Substitutions in a minibinder designed against L-threonylcarbamoyladenylate synthase

The target was L-threonylcarbamoyladenylate synthase from a Spirochaetales bacterium, an enzyme that makes a precursor for tRNA modification. The site consisted mainly of strands and neighbouring loops, mixing nonpolar side chains with basic ones and exposed backbone. All structures and binding effects described here came from computation rather than experiment.

Target sequence (possibly a single domain): MVVEKSDPNSLPLIANHLKGGDLVIMPCDTIYGIVGVVDLSLAKLNQLKGRGGEKHFIQLVTLEMANSIARCPIDEAILSLWPAPLTVIVADIWGGTTAIRVPADAFLIALLELVGKPLYTTSVNLTGEPFLNAFDQIYGAFKAKVSLFVRGEIGENSLPSTILDTSGDKYKIIRQGSLDLSDIIIHNIRD

Starting binder, 65 residues: DLTEEDLEELYEFLLERFDEEIAKRIFENFLEYASKVDGKEYLENLMSFIDTEDGKEQIEDILFN

Co-folded model of the target and the binder:
Amino acid sequence: MVVEKSDPNSLPLIANHLKGGDLVIMPCDTIYGIVGVVDLSLAKLNQLKGRGGEKHFIQLVTLEMANSIARCPIDEAILSLWPAPLTVIVADIWGGTTAIRVPADAFLIALLELVGKPLYTTSVNLTGEPFLNAFDQIYGAFKAKVSLFVRGEIGENSLPSTILDTSGDKYKIIRQGSLDLSDIIIHNIRD
Amino acid sequence: DLTEEDLEELYEFLLERFDEEIAKRIFENFLEYASKVDGKEYLENLMSFIDTEDGKEQIEDILFN
Repeated sequence: MVVEKSDPNSLPLIANHLKGGDLVIMPCDTIYGIVGVVDLSLAKLNQLKGRGGEKHFIQLVTLEMANSIARCPIDEAILSLWPAPLTVIVADIWGGTTAIRVPADAFLIALLELVGKPLYTTSVNLTGEPFLNAFDQIYGAFKAKVSLFVRGEIGENSLPSTILDTSGDKYKIIRQGSLDLSDIIIHNIRD
Repeated sequence: DLTEEDLEELYEFLLERFDEEIAKRIFENFLEYASKVDGKEYLENLMSFIDTEDGKEQIEDILFN
């Protein structure tokens, strides 16, 4: 099924599909993504991507959800920057690391609130293959594997994310994007 | 600043871990964001992240998503 992002009925339809444990391919805040509810969709997402074992995809979250994933409380200096083009890698409650983002995109925020749970997002590709970002190519490649496709624009003003790794003893900027972190002091983990 | 040798090291590092098309895309993303005095730090941070247990599997998504 294909729906237009601009359709006022798209958002509740997407939310209901996600809550049912299904995957949705949709325009996200940077590129088209494969989206699913955290935990509920993990097996389907791993099978679709061709990945074996346990995998941690980027999680789109609200501020309220963010600390539920991190093993230690997220630094208030970081929380105060979100929503923003900022991806933070945390030591997670599962013994590994997870990348999280509180998106500034109003559509994604509204979707997160309707669903009430964190959402995986990953590039539209099989593992090891280049990602697709043109709707017709995406639909052609994935129409037999995914039941709901959202057609729409990624925002023209989308900004590249700054990527900050907070999982070790010191914070590391993995990529300096549009958000300047010069006011955040790189330091050892508290205590 | 970054030398040609540093960039060759990064590209070889990426080719050892990813297929050529993905390695090229990660490399091009690095070049887009590394332009000044901080380039060696970016190089070291990127390579060390990719060599973590989760980092290799996450890097494509976190750079492009």

Initially, the binder's second helix lay against target G128, P130 and P160, and its third against target I89 and K172 to R175. Its fourth helix and C-terminal tail reached target I58, T97, R101 and T122. Each trial altered the running best and was compared with it.

In trial 1, D to Y at position 61, in the fourth helix, was predicted to be neutral. The aspartate had hydrogen bonded to target T122 and S123. The tyrosine bonded to target D29 and T30 and packed more widely, including against C28 and I31, but binder N65 lost its contacts with target T30, I31 and R101. Gains and losses may have cancelled, and the starting design was retained.

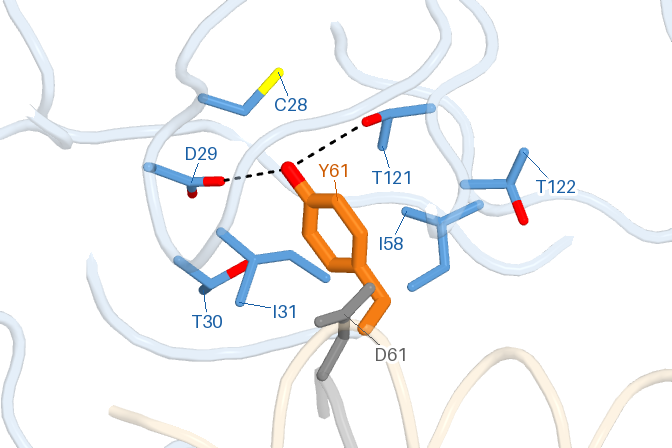
D to Y at position 61 near target T30, I31 and T122, with the old binder laid onto the new pose; close-ups show old side chains in gray, new ones in orange and target residues in blue. Each close-up shows one of several predicted models, with close polar atoms joined by dashes; only those that persist from model to model count as bonds in the text.

Trial 2 changed E to I at position 57, and predicted affinity was lower. The glutamate, in the fourth helix, had rested against target K55 and hydrogen bonded to it through the binder backbone. Isoleucine lost both interactions and only grazed target R51. An acidic side chain probably suited these basic surroundings better, and E57 stayed.

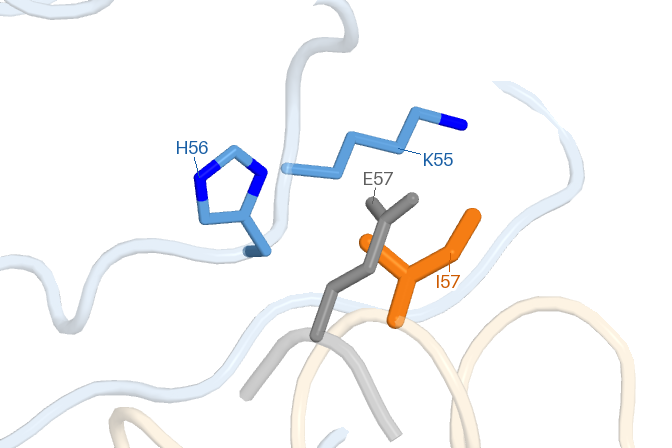
E to I at position 57, with target K55 and H56.

Trial 3 combined I to T at position 22, N to R at position 45 and E to R at position 60, and was predicted to be strongly deleterious. No reliable pose emerged. Binder I22 had touched target G128, while N45 had lain against target K172 and bonded to the I173 backbone. Arginine beside that lysine might have been repelled, but the substitutions could not be judged separately, and all were dropped.

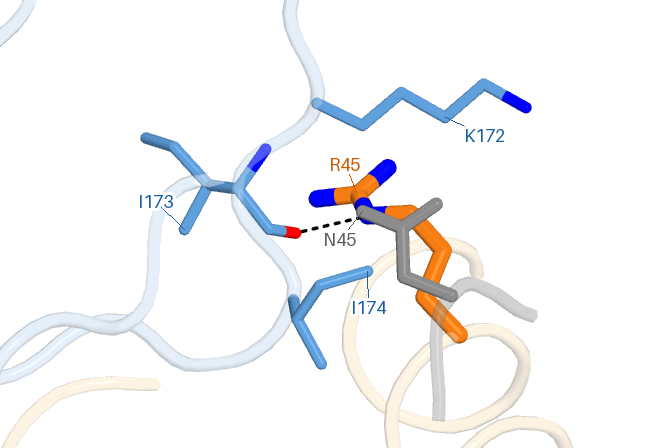
N to R at position 45, with target K172, I173 and I174.

In trial 4, Y to I at position 33, N to G at position 45 and L to F at position 63 gave much lower predicted affinity. Binder Y33 had covered target P160, R175 and G177, and the L63 backbone had bonded to target R175. Glycine removed the side chain beside target K172 and could have destabilized the third helix. The variant's placement was too uncertain to identify a cause, and it was discarded.

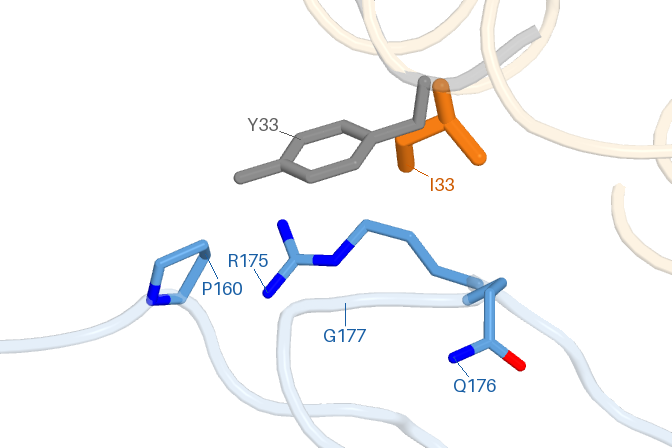
Y to I at position 33 near target P160, R175 and G177, with the variant laid onto the earlier design's pose.

Trial 5, I to L at position 22, was predicted to be beneficial and became the running best. Isoleucine had touched target G128, whereas leucine made no consistent target contact. Elsewhere, binder E60 gained a salt bridge with target R51, and D61 lost its bonds to target S123. Leucine generally suits helices better than isoleucine, but the contacts did not clearly explain the gain.

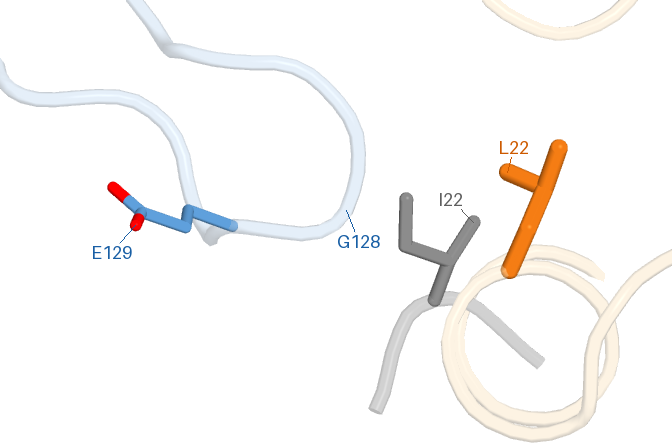
I to L at position 22, with target G128 and E129.

Trial 6 introduced E to A at position 21, R to Q at position 25 and D to Y at position 54. Predicted affinity fell sharply. In the second helix, alanine still touched target P130, and position 25 remained peripheral. The clearer change was in the fourth helix, where D54 had hydrogen bonded to target H56 and T97. Tyrosine merely rested against H56, and binder Q58 also lost its bonds to T97. Disruption of this polar network may have contributed, and the set was rejected.

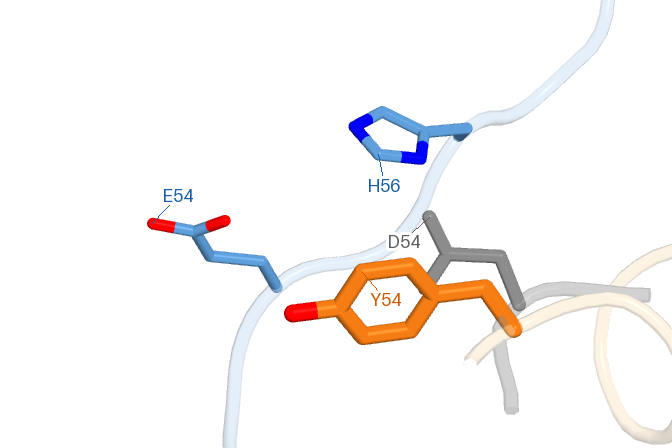
D to Y at position 54 near target E54 and H56, with the old binder laid onto the new pose.

Trial 7 made R to H at position 25, Q to L at position 58, E to Q at position 60 and L to D at position 63, with a strongly deleterious predicted effect. H25 had no stable target contact. L58 traded hydrogen bonds with target T97 for packing against A99, and uncharged Q60 gave up the salt bridge to target R51. D63 formed a salt bridge with target R175, which apparently could not offset the other changes. None was kept.

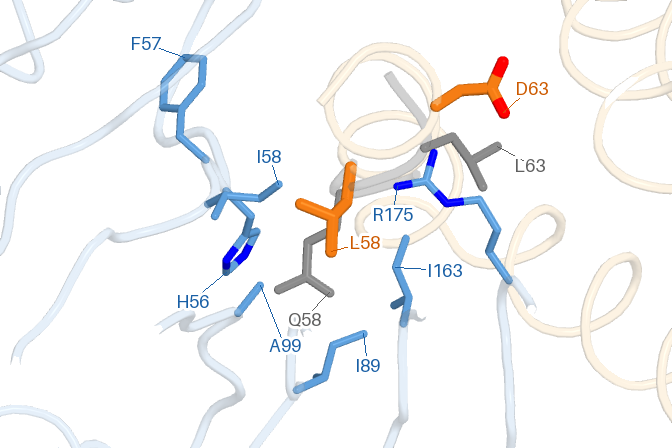
Q to L at position 58 and L to D at position 63, with target residues including H56, A99 and R175.

In trial 8, D to Y at position 54 alone lowered predicted affinity. This time the ring lay against target I89 and T97, and the tyrosine bonded to the A99 backbone. However, the bonds from binder positions 54 and 58 to target T97 disappeared again, as did the salt bridge from binder E60 to target R51. The bulky ring seemed to disturb more than it supplied, so D54 remained.

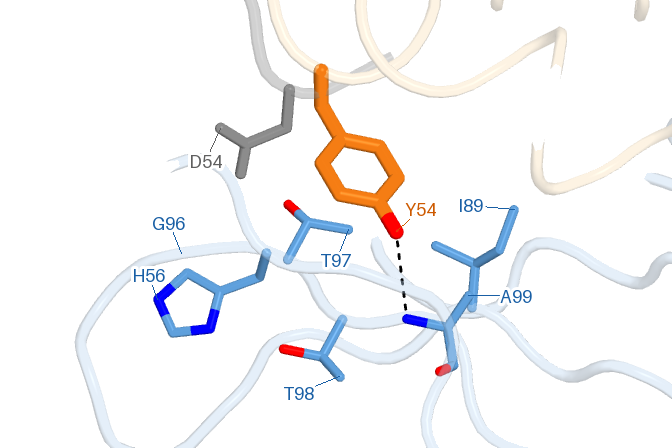
D to Y at position 54, with target H56, I89, T97 and A99.

Trial 9, F to A at position 64, was predicted to be highly deleterious. This tail phenylalanine had only brushed target I31 and S123, and alanine touched target F131 instead. Binder D54 and Q58 lost hydrogen bonds to target T97, suggesting an indirect effect on the fourth helix. The local contacts did not account for so large a drop, and the substitution was dropped.

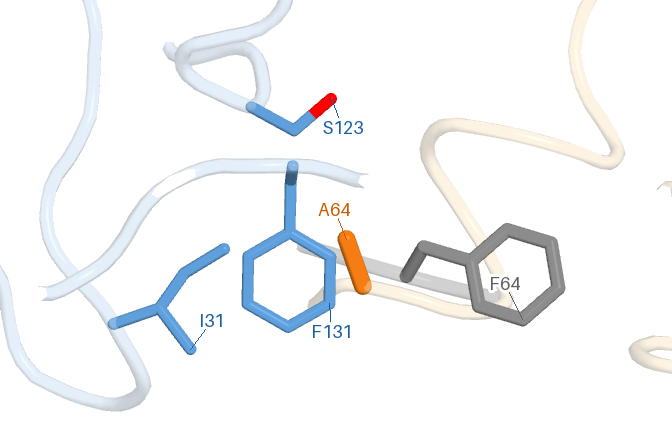
F to A at position 64, with target I31, S123 and F131.

Trial 10 combined Y to Q at position 42, F to N at position 49, I to A at position 62 and F to I at position 64. Predicted affinity was far lower, and no dependable pose was found. Binder Y42 had packed against target I173, R175 and Q176, F49 against I89 and I174, and I62 against I58 and I163. Removing so much nonpolar surface at once plausibly undermined the interface or the binder's fold. The running best was unchanged.

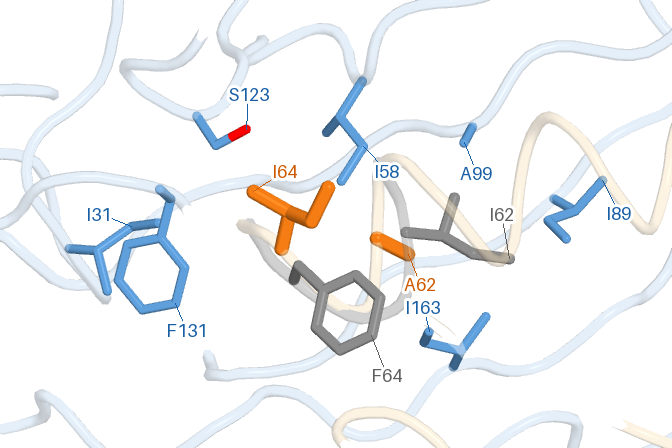
F to I at position 64 and I to A at position 62, with target residues including I31, I58, F131 and I163.

In trial 11, I to N at position 62 was predicted to be deleterious. Asparagine, at the start of the tail, kept the contact with target I58 and bonded to the H56 backbone, but no longer reached I163. Binder N45 also lost its bond to target I173. The new hydrogen bond may not have repaid the lost nonpolar packing, and the variant was set aside.

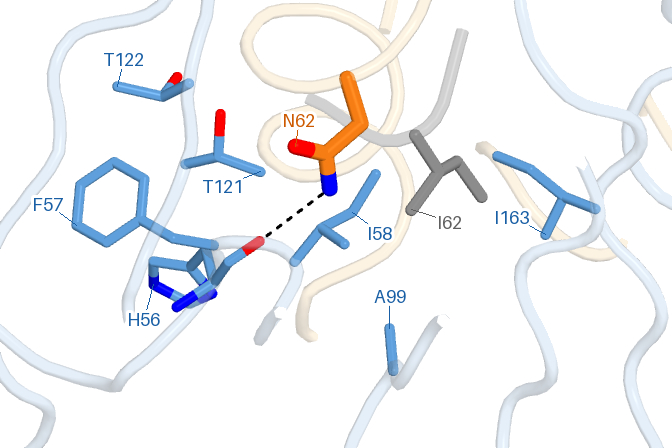
I to N at position 62, with target residues including H56, I58 and I163.

Trial 12 brought together N to Y at position 29, Q to F at position 58, I to N at position 62 and L to V at position 63. Predicted affinity was higher, and this became the running best. The pose shifted. Position 29, previously only skimming target R175, now packed against P160, R175 and G177, while binder Y33 moved toward target Q176 and S178. F58 exchanged bonds to target T97 for packing across H56, I58, A99 and I163. N62 again bonded to the target H56 backbone, and V63 preserved the backbone bond to target R175. By covering I163, F58 may have supplied what N62 alone had lacked, although no individual contribution was isolated.

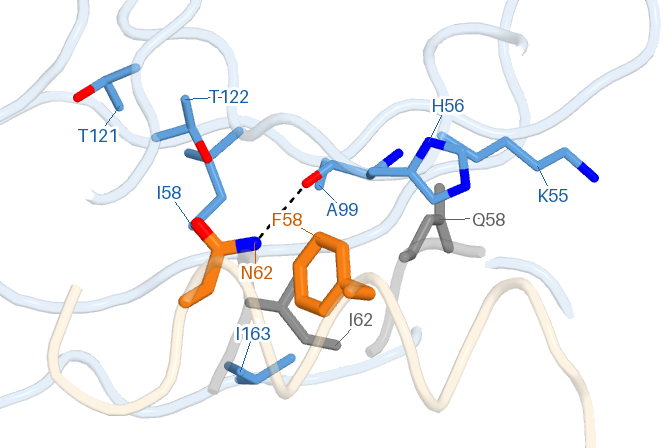
Q to F at position 58 and I to N at position 62, with target residues including H56, I58, A99 and I163.

Trial 13, N to I at position 65, left predicted affinity about the same. The terminal asparagine had hydrogen bonded to target T30 and R101. Isoleucine lost those bonds but added packing against target T122 and S123, while its backbone still engaged S161 and R175. Packing may have substituted for polar contacts, and N65 was retained.

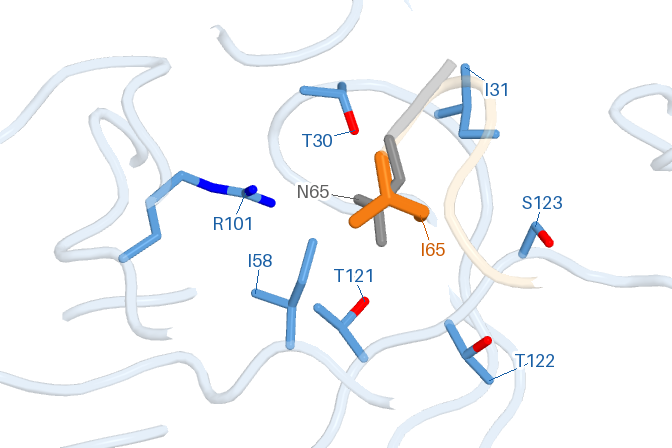
N to I at position 65, with target residues including T30, R101, T122 and S123.

In trial 14, Y to S at position 29, Y to F at position 42, D to T at position 54 and N to D at position 65 were together predicted to be strongly deleterious. S29 bonded to the target Q176 backbone but abandoned the ring's packing against P160, R175 and G177. F42 kept only target I173, and T54 rested on target H56. D65 formed salt bridges with target R101 and R175, yet these apparently failed to compensate for the reduced packing. The set was discarded.

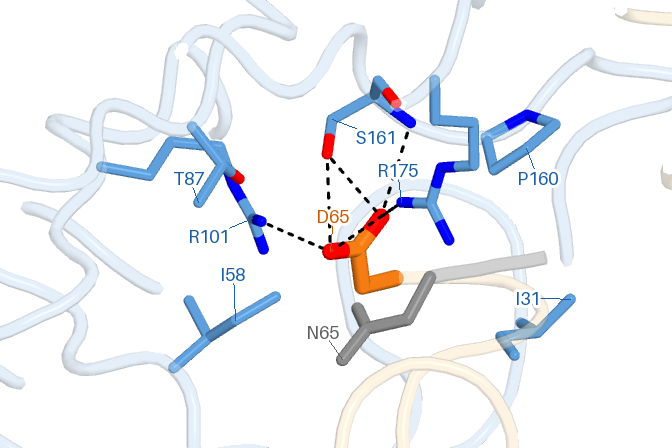
N to D at position 65, with target residues including R101, S161 and R175.

Trial 15 made Y to G at position 33, Y to V at position 42 and F to G at position 64. It was predicted to be beneficial and became the running best. G33 gave up packing along target Q176 to S178, and V42, like F42 before it, kept only target I173. G64 lost contact with target F131 and P160 but bonded to T30 through its backbone. Meanwhile, binder Y29 and E32 gained contact with target L159, and N45 recovered its bond to target I173. Less bulk may have let the binder settle differently. Given the earlier result with A64, any benefit of a small residue there probably depended on context or on glycine's flexibility.

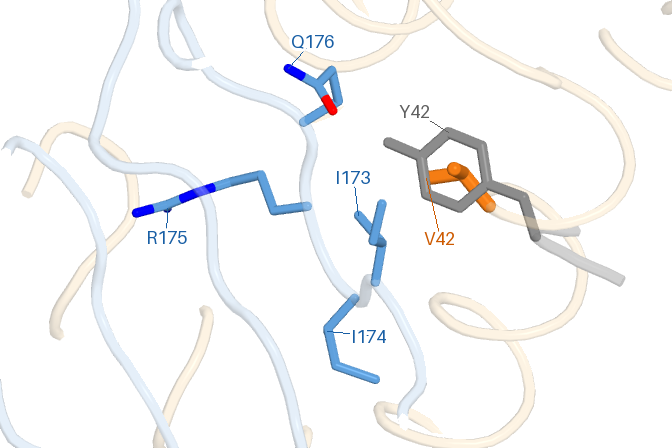
Y to V at position 42, with target I173, I174, R175 and Q176.

Trial 16 combined L to I at position 22, E to A at position 32, E to D at position 57 and N to Q at position 65, with a neutral predicted effect. I22 touched target G128, as leucine now did, and also E129. D57 preserved the glutamate's salt bridge with target R51. A32 lost a hydrogen bond to target S158, while the longer Q65 added bonds to target T30, Y32 and T122. These changes may have balanced, and none was adopted.

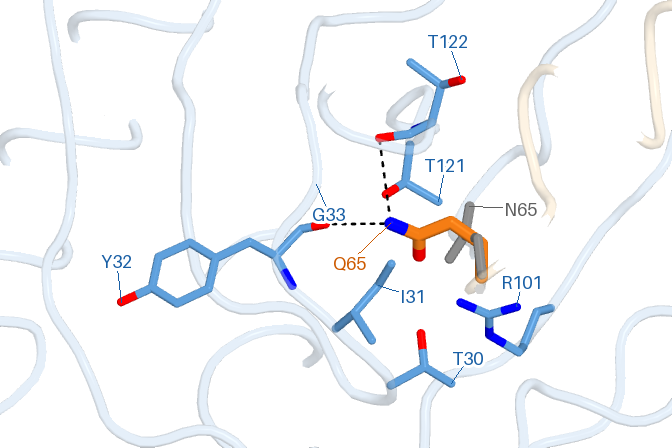
N to Q at position 65, with target residues including T30, Y32, R101 and T122.

In trial 17, V to T at position 37, F to Q at position 58, E to H at position 60 and V to D at position 63 greatly reduced predicted affinity. The variant could not be placed with confidence. Binder V37 had touched target Q176, F58 had covered the patch around target I58 and I163, E60 had paired with target R51, and V63 had packed against target F131. Making the nonpolar positions polar while removing that acid probably cost too much in combination, and the set was rejected.

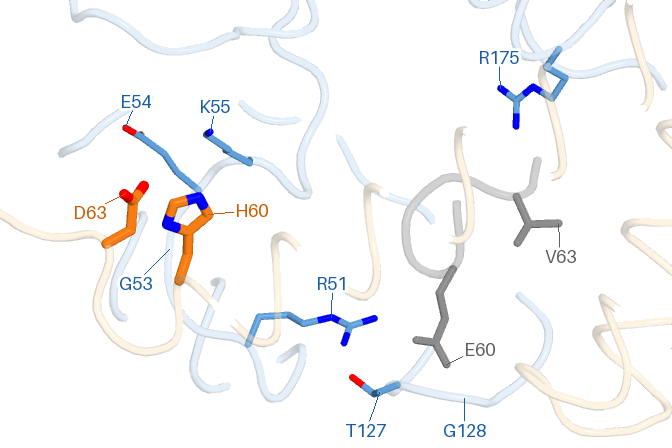
V to D at position 63 and E to H at position 60 near target R51, G128 and R175, with the variant laid onto the earlier design's pose.

The best design overall was that of trial 15, which also carried the substitutions from trials 5 and 12. Its predicted affinity was far higher than that of the starting design, and its interface was modelled with confidence.

Final binder: DLTEEDLEELYEFLLERFDEELAKRIFEYFLEGASKVDGKEVLENLMSFIDTEDGKEFIEDNVGN

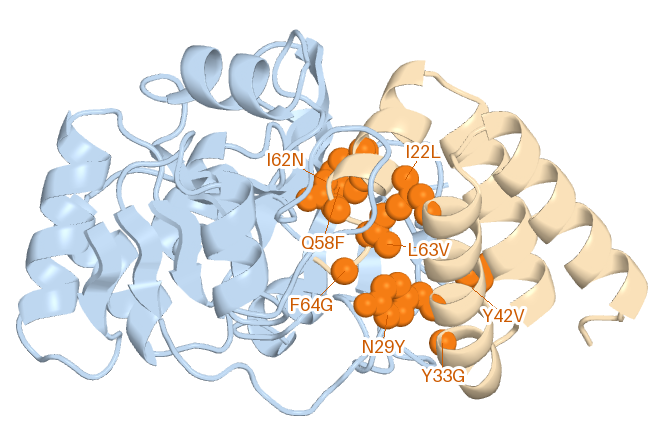
The final complex, with the target in pale blue, the binder in pale orange and side chains differing from the start as orange spheres.

The predictions favored aromatic side chains at binder position 58, over target H56, I58, A99 and I163, at position 49, against target I89 and I174, and at position 29, against target F131, L159 and P160. They favored acids at binder positions 57, 60 and 61, facing target R51 and, for D61, K49. Binder N45 and N62 supplied hydrogen bonds to the target backbone, though N62 was favored only in the set that introduced F58. The tail engaged target T30, R101, S161 and R175 largely through its backbone, and position 65 tolerated isoleucine or glutamine. Leucine was preferred at position 22 when tested alone, and small residues at 33, 42 and 64 were favored as a group.

As single substitutions, the predictions disfavored isoleucine at binder position 57, tyrosine at 54 and alanine at 64. Sets that removed the acid at 60, replaced N45 or made the nonpolar contacts polar were also disfavored, although individual effects within them remained unresolved. New salt bridges from the tail to target R101 or R175 did not rescue predicted affinity when other contacts were lost.